# Tuning a minibinder against an Rrf2 family regulator

An aspartate on one of the target's helices sits within reach of serine, arginine and lysine side chains from the starting binder. It belongs to a largely acidic patch on an Rrf2 family transcriptional regulator from unclassified Nitrospirota, which an 80-residue minibinder meets with two helices.

Target sequence: MKFSTKGEYGVRAVFEIAKRYGKGPIPIREIAERQGIDSVPYLEQLLNKLVRGGIVESTRGPGGGYVLARHPDEVTVGEVIRVLEGPIAPMACLLPDDSSADCNRSAACATRLLWKRVGDRIEETLNETTFGDLWAEEEKLRRGKARSKVPAG

Starting binder: SEELREALEKMERSVLRRSERSVERKREKNEDEAREEAEEGDPEEARRKYERKMKKVYKGAEERYLRSLKRERAQVLRAQ

That aspartate is the target's Asp73. All structures and outcomes here come from computer predictions of the interface, with nothing measured. Each trial mutates the binder and is compared with the reference, the best design so far.

## Trial 1: R17K and R64E

What happens with lysine at 17 and glutamate at 64? Binder Arg17 packs and forms a salt bridge with target Glu128, while Arg64 rests against target His71 and Glu74.

Result: The calculation strongly disfavors the pair, and no reliable pose emerges. Glutamate may be repelled by the acidic patch, but the mutations cannot be judged separately.

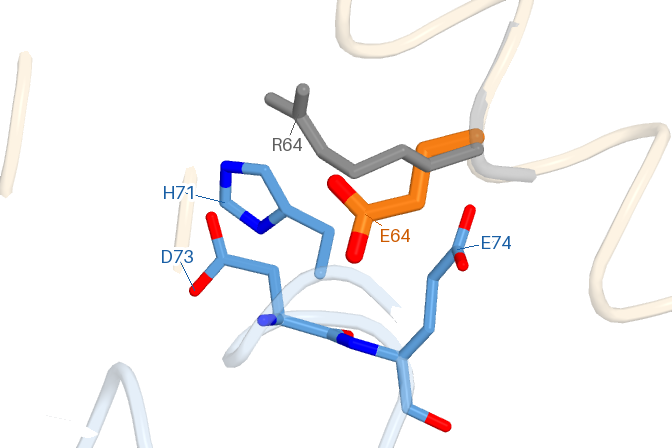
R64E overlaid on the reference pose near target His71, Asp73 and Glu74, with the old side chain gray, the new one orange and target residues blue. In every panel, a dashed line is a polar contact in that particular model; some don't hold up in repeat predictions, and the text doesn't count them.

## Trial 2: R21L and R71P

Can leucine and proline replace two arginines? Binder Arg21 pairs with target Asp133 and hydrogen-bonds to the Glu128 backbone. Binder Arg71 lies against target Arg70, despite their shared charge, and hydrogen-bonds to the Glu74 backbone.

Result: This variant is heavily disfavored and cannot be placed with confidence. Neither replacement offers arginine's side-chain hydrogen bonds, and proline may also disturb the second helix.

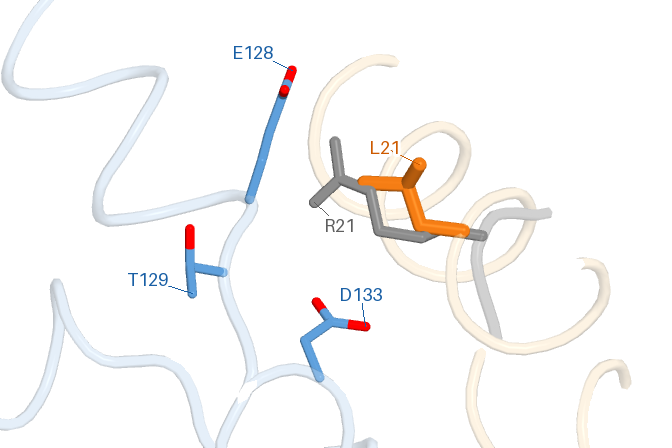
R21L overlaid on the reference pose near target Glu128 and Asp133.

## Trial 3: R71L

What does leucine alone do at 71? It removes both the positive charge beside target Arg70 and the group that bonds to the Glu74 backbone.

Result: R71L is strongly disfavored by the calculation. Leucine only grazes Arg70, suggesting that arginine's packing and hydrogen bond outweigh any repulsion.

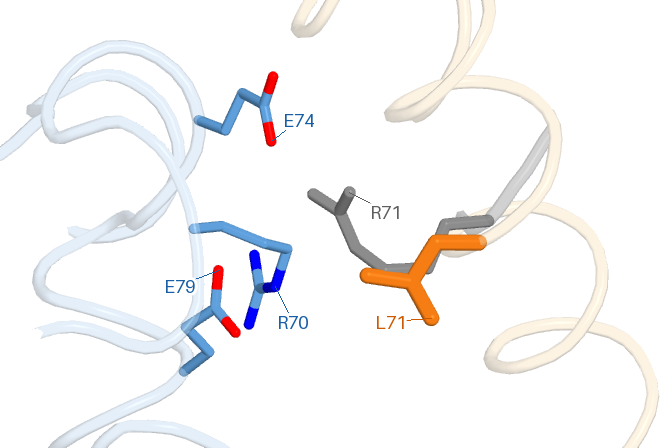
R71L with target Arg70, Glu74 and Glu79.

## Trial 4: R18F

Does an aromatic ring suit position 18? Binder Arg18 packs against target Thr76, Glu128 and Thr130 and hydrogen-bonds to the Asn127 backbone.

Result: The calculation strongly disfavors phenylalanine, leaving the pose uncertain. A rigid, nonpolar ring is probably a poor match for these polar surroundings.

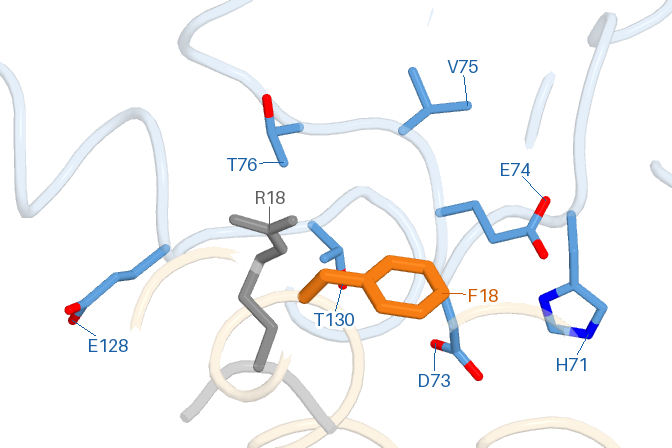
R18F overlaid on the reference pose near target Thr76, Glu128 and Thr130.

## Trial 5: R67Q

Can neutral glutamine serve at 67? Binder Arg67 forms a salt bridge with target Glu74.

Result: The mutation is disfavored. Gln67 hardly reaches Glu74, and binder Arg71 loses its bond to that residue's backbone. The salt bridge may help hold the neighboring arginine in place.

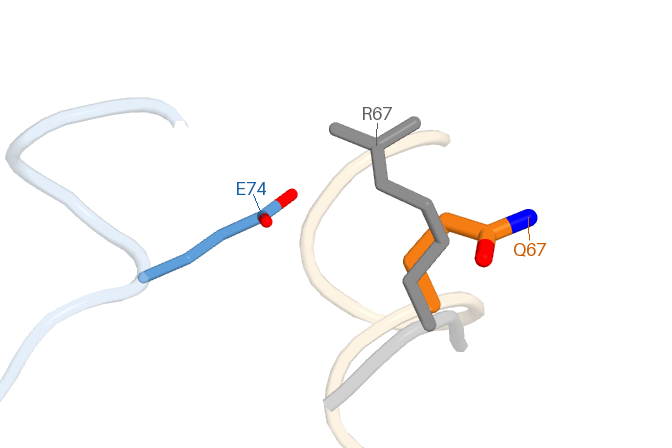
R67Q with target Glu74.

## Trial 6: R17E

What follows from reversing the charge at 17? The binder's arginine there is paired with target Glu128.

Result: The calculation disfavors the reversal. Glu17 sits close to Glu128, so repulsion likely replaces attraction. Farther along, binder Arg25 stops packing against target Asp133, and binder Glu28 loses its salt bridge to target Lys140.

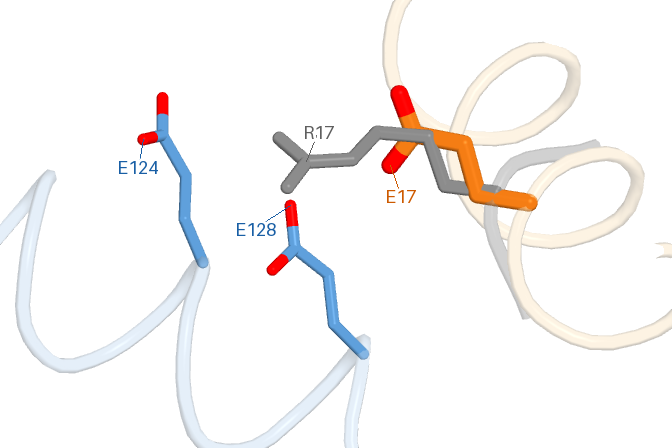
R17E with target Glu124 and Glu128.

## Trial 7: R64H and R67H

How do two histidines fare on the second helix? Binder Arg64 lies against target His71 and Glu74, and Arg67 pairs with Glu74.

Result: Together they are strongly disfavored, with no dependable pose. Histidine is shorter and mostly neutral, so the pair probably complements Glu74 poorly.

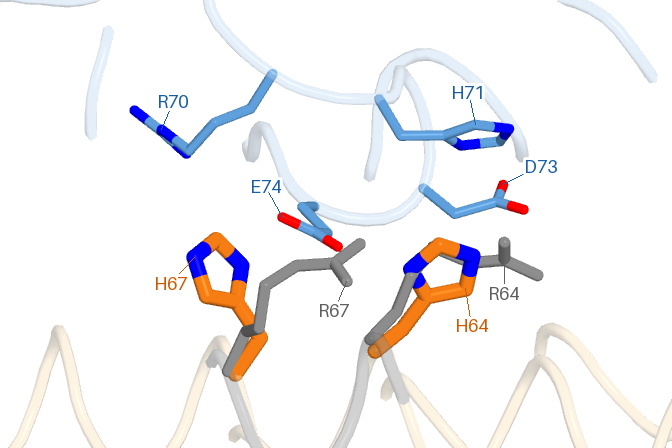
R64H and R67H with target His71, Asp73 and Glu74.

## Trial 8: R18K

Is lysine interchangeable with arginine at 18? The charge stays, but the side chain touching target Thr76, Asn127, Glu128 and Thr130 changes shape.

Result: Lysine is heavily disfavored by the calculation, and the pose is unresolved. Charge alone seems insufficient; arginine's broad, flat guanidinium group may be what fits.

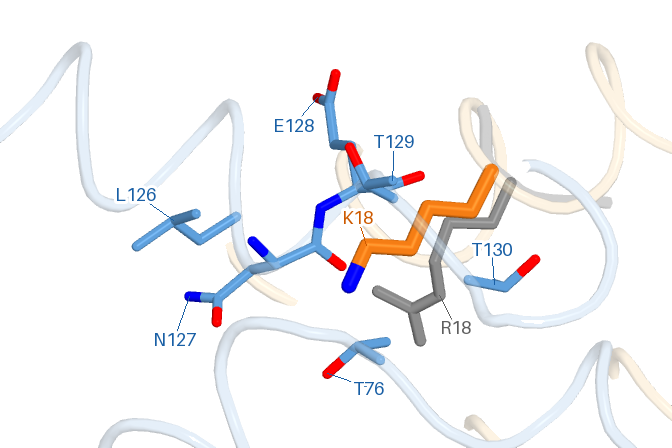
R18K overlaid on the reference pose near target Thr76, Asn127, Glu128 and Thr130.

## Trial 9: S22A and S68T

What comes of changing two serines? Binder Ser22 hydrogen-bonds to target Asp73, while Ser68 only brushes target Glu74.

Result: The calculation favors the pair, which becomes the reference. Ala22 and Thr68 make only glancing contact with Asp73 and Glu74, respectively, and binder Ser14 loses its bond to the target's Asn127 backbone. The contacts do not explain the gain. Alanine's preference for helices could contribute, but neither mutation is tested alone.

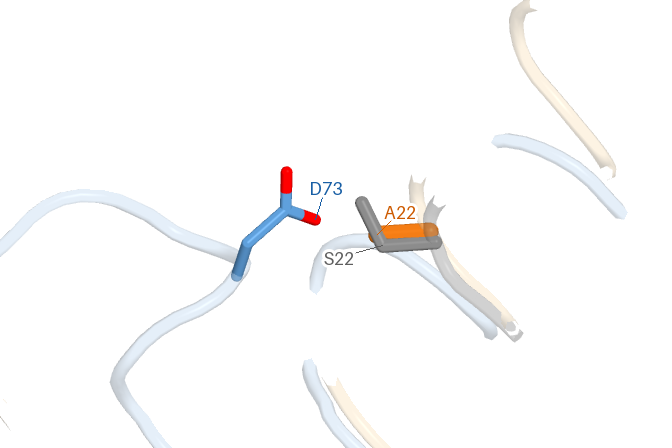
S22A with target Asp73.

## Trial 10: K26Y

How does tyrosine compare with lysine at 26? Binder Lys26 forms a salt bridge with target Asp73.

Result: Tyrosine is favored, and K26Y joins S22A and S68T in the reference. Tyr26 hydrogen-bonds to Asp73. With binder Arg25 already supplying a positive charge there, a stiffer, neutral donor may be the better partner.

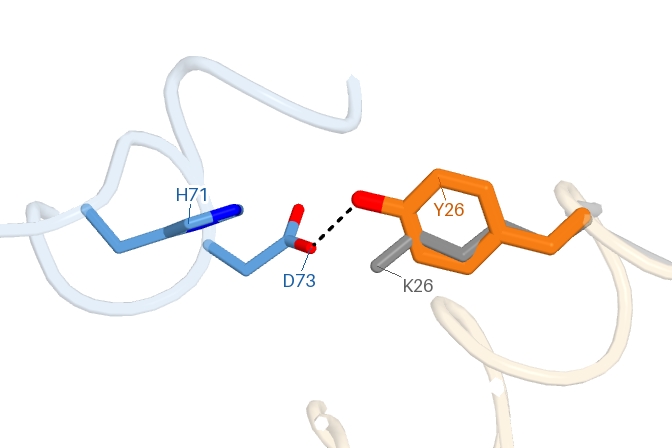
K26Y with target His71 and Asp73.

## Trial 11: R71W

Can tryptophan take over at 71? Binder Arg71 still lies against target Arg70 and bonds to the Glu74 backbone.

Result: The calculation disfavors the swap. Trp71 keeps neither interaction and merely skims target Glu79. As with leucine, hydrophobic bulk seems a poor substitute for a long polar reach.

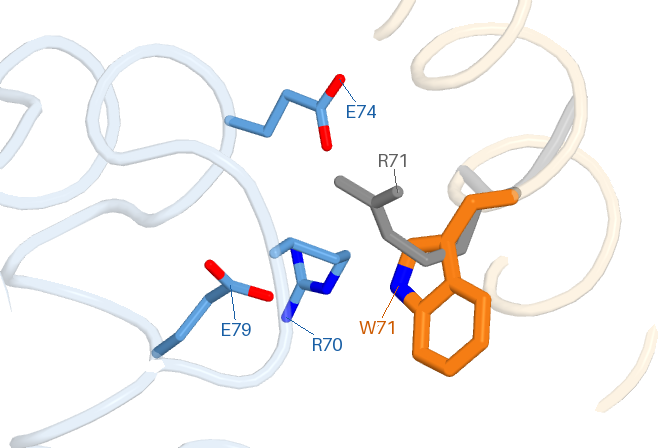
R71W with target Arg70, Glu74 and Glu79.

## Trial 12: R17K and R21I

What do lysine at 17 and isoleucine at 21 do together? Binder Arg17 pairs with target Glu128, while Arg21 links that residue's backbone to Asp133.

Result: The combination is strongly disfavored and yields no trustworthy pose. Isoleucine cannot form Arg21's polar links, a plausible cause, though lysine may contribute too.

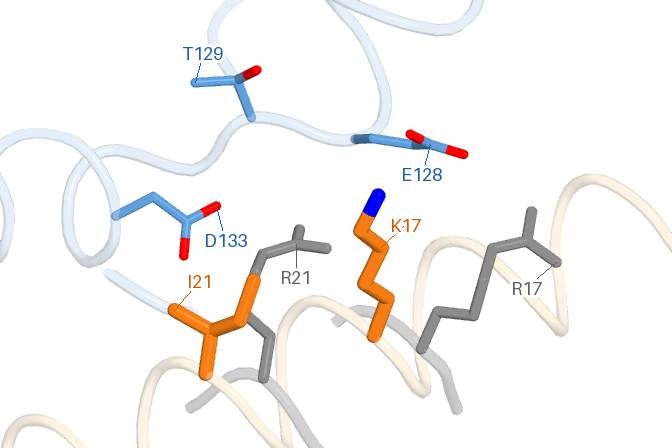
R21I and R17K with target Glu128, Thr129 and Asp133.

## Trial 13: R18M and R67M

Can methionine supply what two arginines do? Binder Arg18 now packs against target Thr76, Glu128 and Thr130 without its earlier hydrogen bond, and Arg67 pairs with Glu74.

Result: The calculation heavily disfavors this variant, whose placement is uncertain. Methionine is long and flexible but lacks the charged tip that both sites appear to prefer.

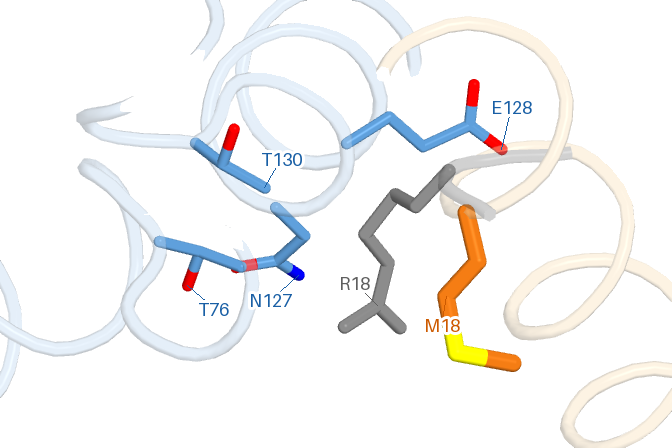
R18M overlaid on the reference pose near target Thr76, Glu128 and Thr130.

## Trial 14: R21I and R71H

What if isoleucine at 21 comes with histidine at 71? Binder Arg21 engages target Glu128 and Asp133, and Arg71 engages target Arg70 and Glu74.

Result: This pairing is strongly disfavored. Ile21 scarcely meets Asp133, and the binder's new histidine packs against Arg70 without bonding to Glu74. Lost polar contacts at either position could be responsible.

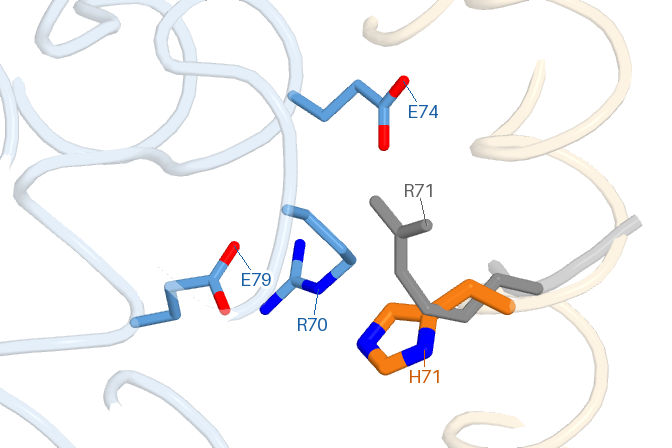
R71H with target Arg70, Glu74 and Glu79.

## Trial 15: R18H

Does a small polar ring fit at 18? Binder Arg18 lies across target Thr76, Glu128 and Thr130.

Result: Histidine is strongly disfavored by the calculation, with no settled pose. Like phenylalanine and lysine, it presumably fails to reproduce arginine's combination of reach, shape and charge.

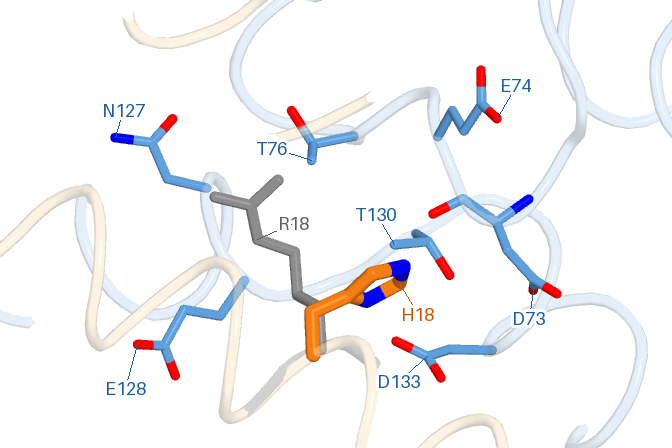
R18H overlaid on the reference pose near target Thr76, Glu128 and Thr130.

## Trial 16: R21E and R67M

How does the interface respond to glutamate at 21 and methionine at 67? The binder's arginines there form salt bridges with target Asp133 and Glu74, respectively.

Result: The calculation strongly disfavors the change and finds no convincing pose. Neither replacement can keep its salt bridge, and Glu21 would probably repel Asp133.

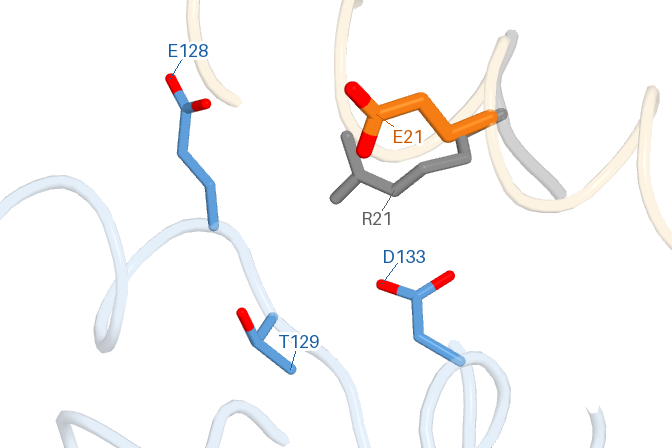
R21E overlaid on the reference pose near target Glu128 and Asp133.

## Trial 17: S14Y and R64L

Do tyrosine at 14 and leucine at 64 suit the interface? Binder Ser14 lightly touches target Asn127 and Glu128. Arg64 rests against target His71 and Glu74 and now also pairs with Asp73.

Result: The two are heavily disfavored, and their contacts cannot be reliably assigned. Leucine gives up the charge facing Asp73, while tyrosine might crowd its neighbors.

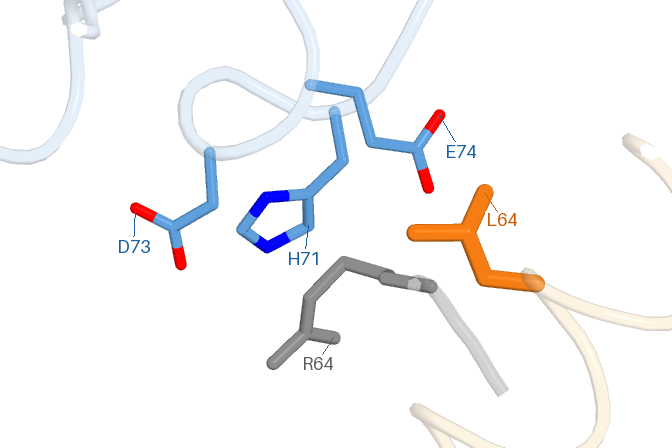
R64L overlaid on the reference pose near target His71, Asp73 and Glu74.

## Trial 18: E36W and R64H

What about tryptophan at 36 with histidine at 64? Binder Glu36 pairs with target Arg143, while Arg64 pairs with Asp73 and packs against His71 and Glu74.

Result: The variant is strongly disfavored by the calculation. Trp36 finds no consistent partner. His64 keeps the packing and hydrogen-bonds to Glu74, which apparently does not make up for the salt bridges lost across the two positions.

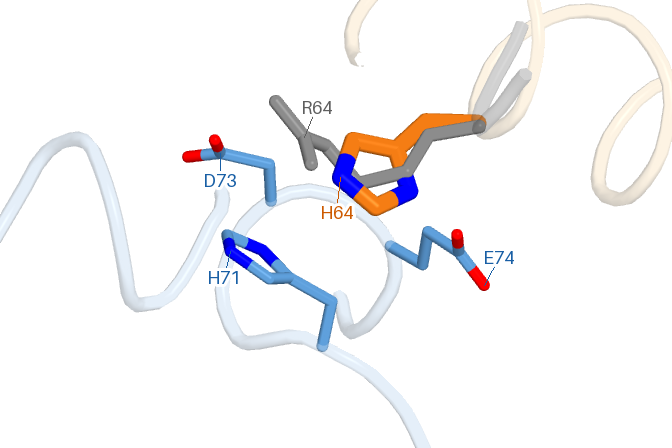
R64H with target His71, Asp73 and Glu74.

## The final design

The best design overall comes from trial 10 and carries S22A, K26Y and S68T. The calculation strongly favors it over the start and predicts its interface with confidence.

Final binder: SEELREALEKMERSVLRRSERAVERYREKNEDEAREEAEEGDPEEARRKYERKMKKVYKGAEERYLRTLKRERAQVLRAQ

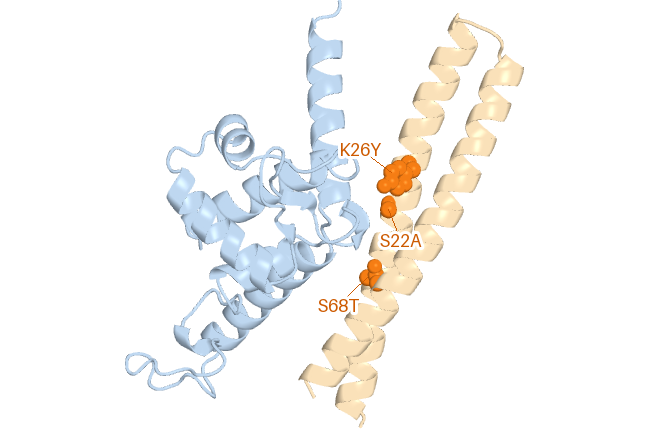
The final complex, with the target pale blue, the binder pale orange and side chains that differ from the start as orange spheres.

## What this target wants

The predictions favor arginines facing the target's acidic patch. On the binder's first helix, Arg17 pairs with target Glu128, Arg18 covers Thr76, Glu128 and Thr130, and Arg21 links the Glu128 backbone to Asp133. Binder Arg25, never mutated, bridges target Asp73 and Asp133, and binder Glu36 meets target Arg143. On the second helix, Arg64 and Arg67 pair with target Asp73 and Glu74, while Arg71 reaches the Glu74 backbone.

Single mutations support arginine at binder positions 17, 18, 67 and 71; the evidence for 21, 36 and 64 comes only from combinations. Near target Asp73, the predictions favor tyrosine as a hydrogen-bond donor at binder position 26. They also favor Ala22 and Thr68 as a pair.

They argue against placing acids opposite the target's carboxylates, trading the interface arginines for hydrophobic or shorter side chains, or using even lysine at 18.